Engineer: The target is an inositolphosphotransferase Aur1/Ipt1 domain-containing protein from Frankiaceae: MTAPTAGPTRVGVHIAEDIDYYASPLGDPEIVAEERRHFADGTWTAYLLCTVVECPHCGHHYTTDALAGVVVETTSLVDAIVWADDPSLADADDYLHEQIRDLIDTEQANPTPPTEWVPLPVP

The starting nanobody, numbered sequentially along its chain, is: QVQLQESGGGLVQAGGSLRLSCAASGQISRINVMGWFRQAPGKEREFVALIYWGLTTTYYADSVQGRFTISRDNAETTVYLQMNSLKPEDTAVYYCAAEVLTRGGKSEYYIYWGQGTQVTVSS

Analyst: Every structure and outcome here is a computed prediction, with no measurement behind it.

Engineer: Would G54K/A97L/R103Y hurt how this binder sticks to the target?

Analyst: Yes, it's predicted to hurt badly. Originally, binder R103 forms a salt bridge with target D65, while the small G54 and A97 lie near target V71 and L26, respectively. Larger residues may crowd those sites, but the mutant has no reliable placement, so contacts can't identify the cause.

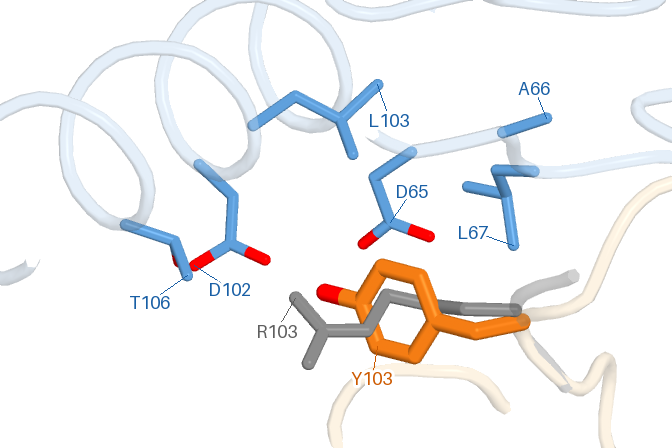
R103Y near target D65, A66 and L67, with the old side chain gray, the new one orange and target residues blue. These views use one predicted model apiece and draw its polar contacts as dashes; the text goes by what most predictions agree on, which may be fewer bonds.

Engineer: Does S29V/Y109K disrupt association with the target?

Analyst: No, predicted association is about the same, so the starting design stays. Binder K109 keeps the packing on target P25, adds Y21 and hydrogen-bonds to the A23 backbone. That may offset the hydrogen bonds lost from binder S29 and N32 to target Q99 and G69.

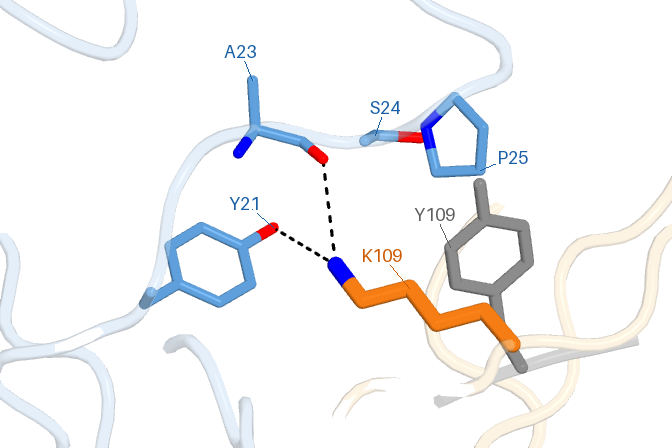
Y109K beside target Y21, A23 and P25.

Engineer: Suppose E99A/T102L/G105R were introduced. What would happen to binding?

Analyst: It would probably weaken sharply. Binder R105 gains a salt bridge with target E30, and L102 meets target L26, but A99 gives up the glutamate's contacts with target S24, P25 and L26. The whole binder shifts, so the new contacts may come at the expense of the original fit.

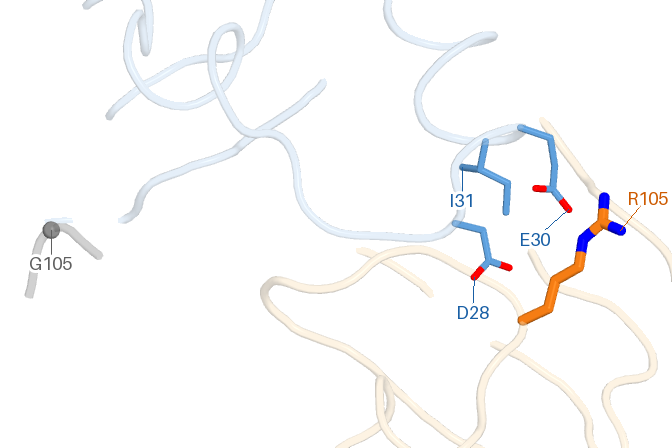
G105R near target D28, E30 and I31, with the old binder laid onto the new pose.

Engineer: Does V33E/L55I/R103T improve recognition of the target?

Analyst: Yes, predicted recognition improves, making this the best design so far. In CDR1, E33 keeps contact with target L26 and takes over binder E99's hydrogen bond to target S24. In CDR2, I55 covers the same target patch as leucine, W44 and V71 through E73, while binder G54 gains a backbone bond to E73. In CDR3, T103 trades the salt bridge with target D65 for a hydrogen bond and added packing on A66 and L67. No change can be credited alone.

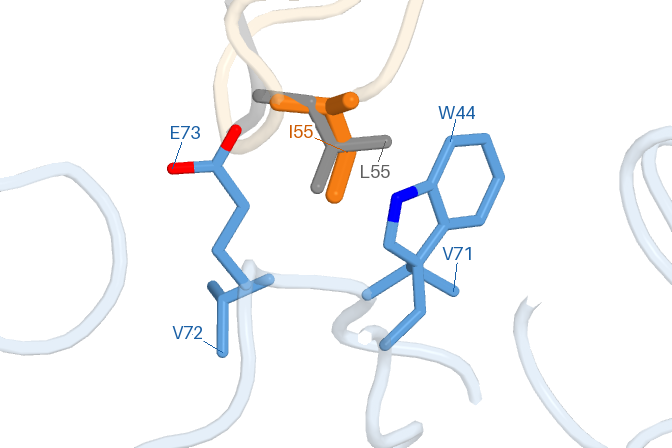
L55I against target W44, V71, V72 and E73.

Engineer: Would adding G105Y/I111R to that design hurt its grip?

Analyst: No, there's likely no real effect, and neither change is kept. Binder Y105 exchanges glycine's backbone bond with target A66 for packing on C50, T63 and A66 and a hydrogen bond to T63. Binder R111 bonds to the target's P25 backbone. Binder N32 loses its bonds to target G69 and Y95, perhaps cancelling those gains.

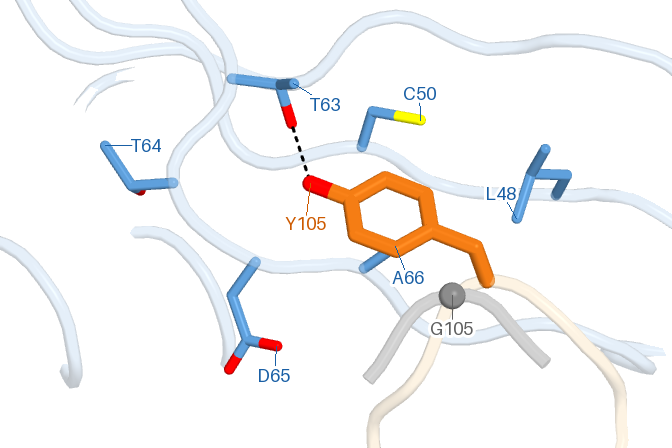
G105Y among target C50, T63 and A66.

Engineer: Does I55H/E99T/T103D disrupt association?

Analyst: Yes, association is predicted to weaken. Binder H55 retains only W44 from its target patch, and D103 puts a negative charge beside target D65, where threonine makes a hydrogen bond. Either could be costly. Binder T99 still rests against target P25.

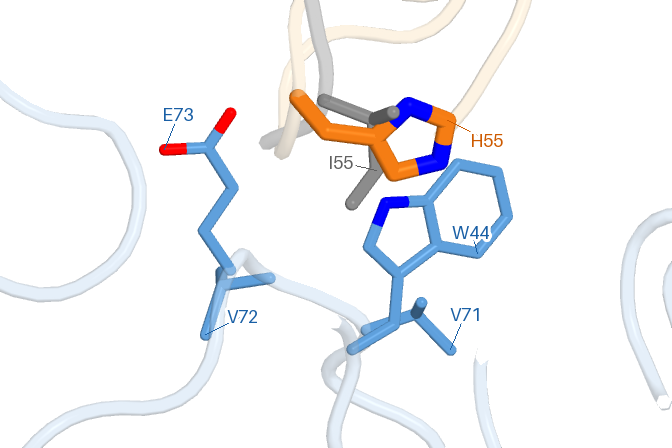
I55H beside target W44 and V71 through E73.

Engineer: Suppose L101R/T102V were introduced. How would binding respond?

Analyst: It would likely improve, and both changes carry forward. Binder L101 lies against target L67, G69 and V70, whereas R101 hydrogen-bonds to the target's A68 backbone, which may suit a long hydrogen-bond donor. Binder V102, like the threonine, only grazes target L67. Binder E33 also gains a bond to the target's L26 backbone, so the benefit may be partly indirect.

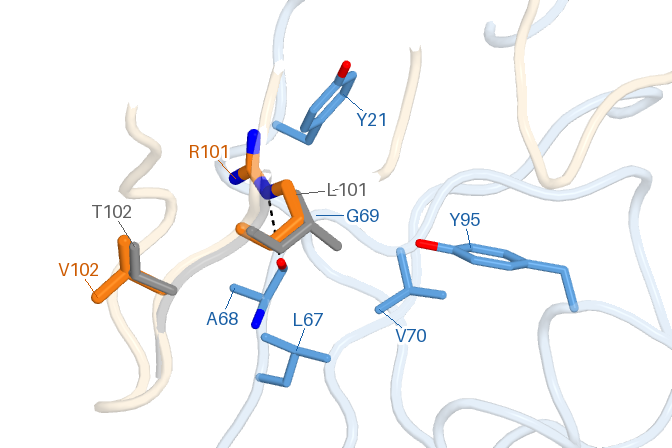
L101R/T102V near target L67, A68, G69 and V70.

Engineer: Does I55V/T103P/I111N give better recognition?

Analyst: No, predicted recognition is far worse. Binder V55 keeps isoleucine's partners, but P103 loses the packing on target D65 and L67, and N111 scarcely reaches target L26. Looser CDR3 packing is a plausible cause, alongside hydrogen bonds lost elsewhere.

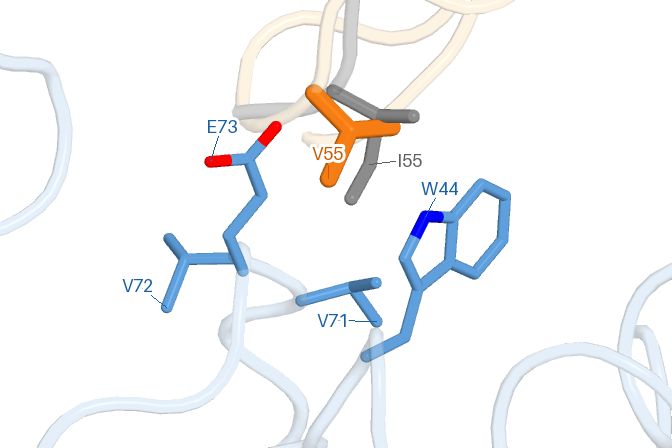
I55V against target W44, V71, V72 and E73.

Engineer: Would S29R/T56G/E99K hurt binding?

Analyst: Yes, it's predicted to hurt a great deal. Binder R29 loses the backbone bond to target Q99, and G56 loses threonine's bonds to target E73. Binder K99 reaches the target's S24 backbone, but binder E33 lets go of S24, and binder R30 loses its salt bridge with target D102.

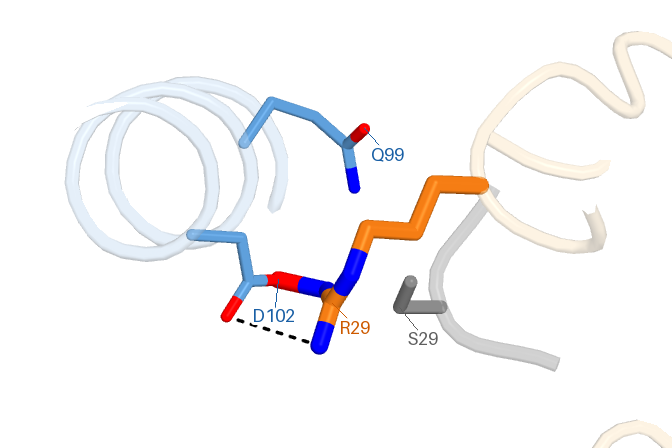
S29R near target Q99 and D102.

Engineer: Does Y52E/G54N/Y109Q disrupt association?

Analyst: Yes, severe disruption is predicted. Binder Y52 hydrogen-bonds to target E35, which a glutamate probably repels. Binder N54 gains contacts with target V71 and Y95 but loses glycine's backbone pairing with E73. Binder Q109 still meets target P25, making the CDR2 changes the likelier culprits.

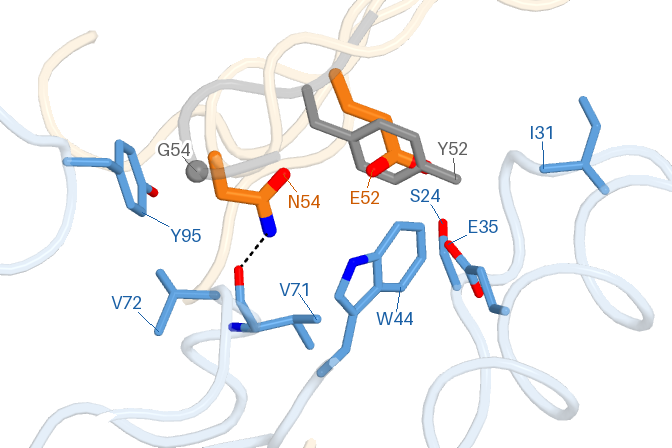
G54N/Y52E near target E35, W44, V71 and Y95.

Engineer: Suppose the binder carried R30S/T57N/R101P. What then?

Analyst: Binding would probably be much weaker. Binder S30 loses the salt bridge with target D102, and P101 loses the bond to the target's A68 backbone. Both touch target L67, and binder N57 meets target W44, but that packing apparently can't replace the arginines' polar contacts.

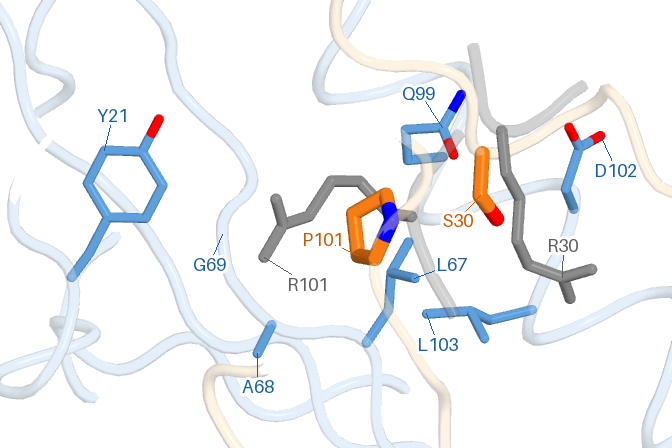
R30S/R101P near target L67, A68 and D102.

Engineer: Does E33Y/T56K/T57M improve recognition?

Analyst: No, recognition is expected to worsen greatly. Binder Y33 lies against target P25 and L26 without glutamate's hydrogen bonds to that loop. Binder positions 54 and 56 both lose their bonds to target E73. Binder M57 adds packing on target W44, seemingly too little to compensate.

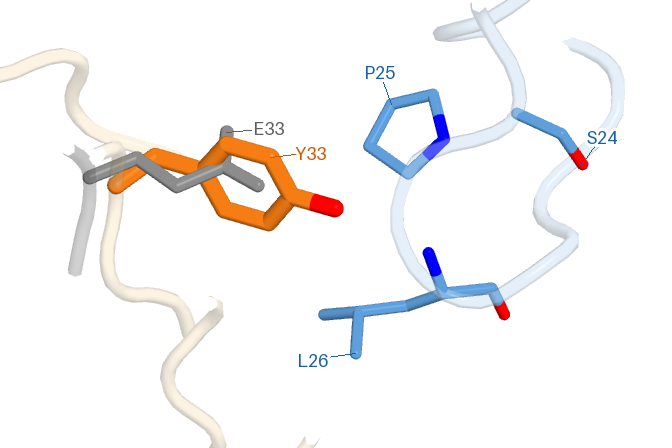
E33Y beside target S24, P25 and L26.

Engineer: Would L50T/T56Y hurt how the binder sticks?

Analyst: Yes, it's predicted to hurt. The shorter binder T50 hardly reaches target L26, a natural hydrophobic partner for leucine. Binder Y56 has no stable contact, and the bonds from positions 54 and 56 to target E73 vanish again. Either loss could explain it.

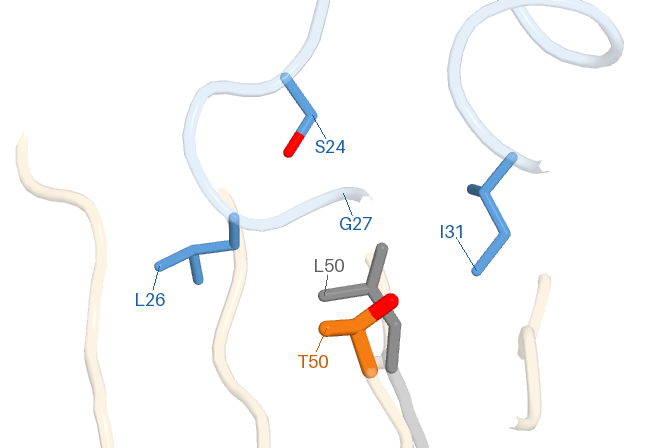
L50T near target L26, G27 and I31.

Engineer: Does Y52R/W53F/T103L disrupt association?

Analyst: No, modelled association is essentially unaffected, and the mutant isn't kept. Binder R52 replaces a hydrogen bond to target E35 with a salt bridge, F53 keeps an aromatic ring on target Y95, and L103 still covers target D65 and L67. Each seems to preserve its predecessor's role.

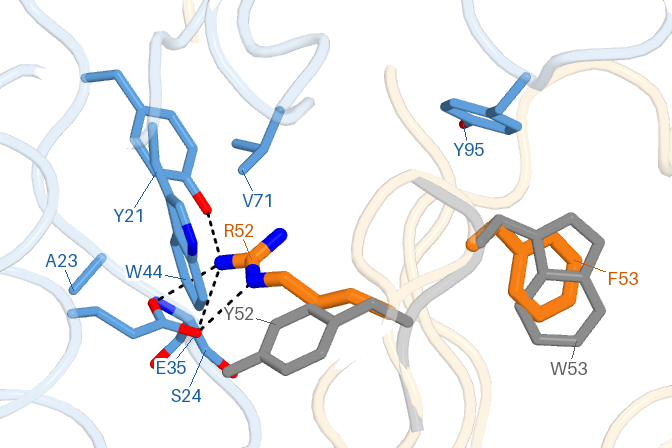
Y52R/W53F among target Y21, E35, V71 and Y95.

Engineer: Suppose T56S/Y59D/G105Y were introduced. What would happen?

Analyst: Binding would likely improve, and this becomes the best design so far. Binder S56 retains a small hydroxyl side chain and the bonds to target E73. Binder Y105 trades glycine's backbone bond for packing on target C50, T63, D65 and A66, with hydrogen bonds to T63 and the D65 backbone. Binder D59 loses packing on target E34 and W44 and sits near the like-charged E35. The new tyrosine looks helpful, but it gives no net gain alongside I111R, so credit remains uncertain.

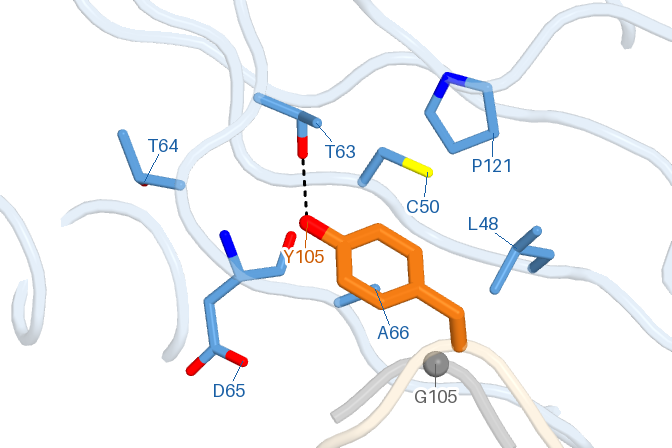
G105Y against target C50, T63, D65 and A66.

Engineer: Does R30F/I55T/T57R confer better recognition?

Analyst: No, predicted recognition worsens. Binder F30 touches target D102 but can't form a salt bridge, T55 loses packing on target V71 and E73, and S56 loses its bonds to E73. Binder R57's new salt bridge with target E34 and hydrogen bond to H38 apparently fall short of compensating.

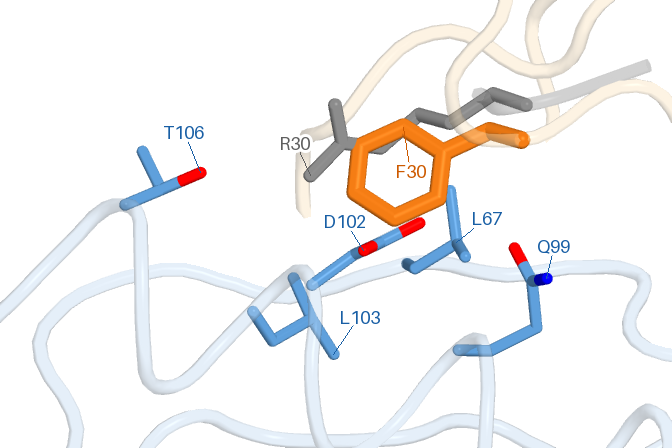
R30F near target L67, Q99 and D102.

Engineer: Would S29Y/M34L/I55A hurt binding?

Analyst: Yes, a large loss is predicted. Beforehand, binder S29 bonds to target Q99, M34 skims target L26, and I55 covers the target's W44 patch. Alanine may be too small there, but without a dependable model of the mutant complex, that is conjecture.

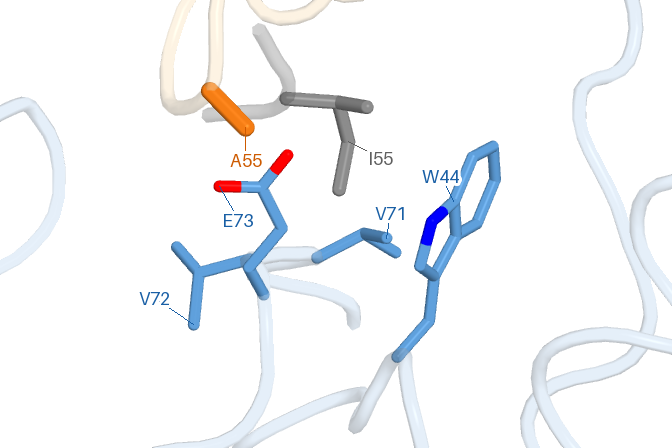
I55A near target W44 and V71 through E73, with the mutant laid onto the earlier design's pose.

Engineer: Does S107G/I111N disrupt association?

Analyst: Yes, it's expected to weaken, though the contacts don't clearly say why. Binder position 107 is marginal either way, and N111 still meets target L26. A polar amide may suit that leucine less well, and binder R101 and Y105 lose packing on target G69 and C50.

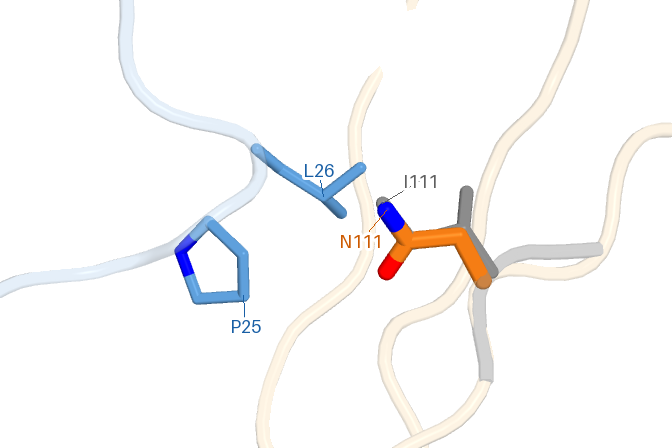
I111N beside target P25 and L26.

Engineer: Which design is best overall?

Analyst: The one carrying V33E/L55I/T56S/Y59D/L101R/T102V/R103T/G105Y. It is predicted to bind far better than the start, with a confidently modelled interface: QVQLQESGGGLVQAGGSLRLSCAASGQISRINEMGWFRQAPGKEREFVALIYWGISTTDYADSVQGRFTISRDNAETTVYLQMNSLKPEDTAVYYCAAEVRVTGYKSEYYIYWGQGTQVTVSS

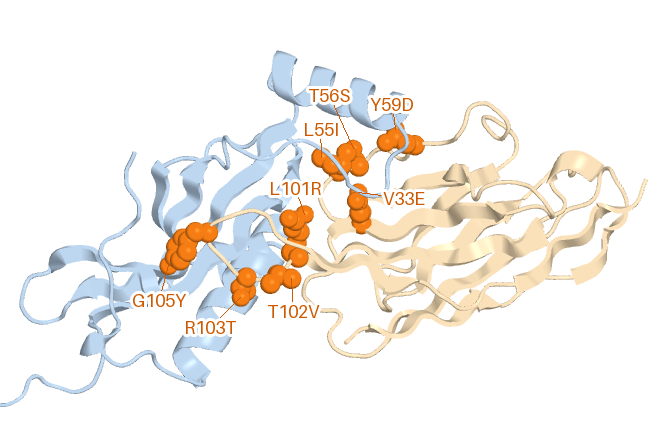
The final complex, with the target pale blue, the binder pale orange and side chains that differ from the start as orange spheres.

Engineer: What does this target want from a binder?

Analyst: Since the changes come in groups, individual preferences are inferences. Around target P25 and L26, the predictions favor hydrophobic binder residues at F37, L50 and I111, with E99 packing alongside and E33 bonding to target S24. Along target W44 and V71 through E73, they favor binder G54, I55 and serine or threonine at 56. Binder position 52 suits tyrosine or arginine facing target E35, and 53 an aromatic ring against target Y95.

They also favor binder R30 paired with target D102, and CDR3 lying along the target's T63 to G69 strand, held by R101, the G104 backbone and probably Y105. They disfavor acids at binder 52 or 103, bulky residues or glycine at 56, asparagine at 111, and giving up established hydrogen bonds or the R30 salt bridge merely for extra contact at 57.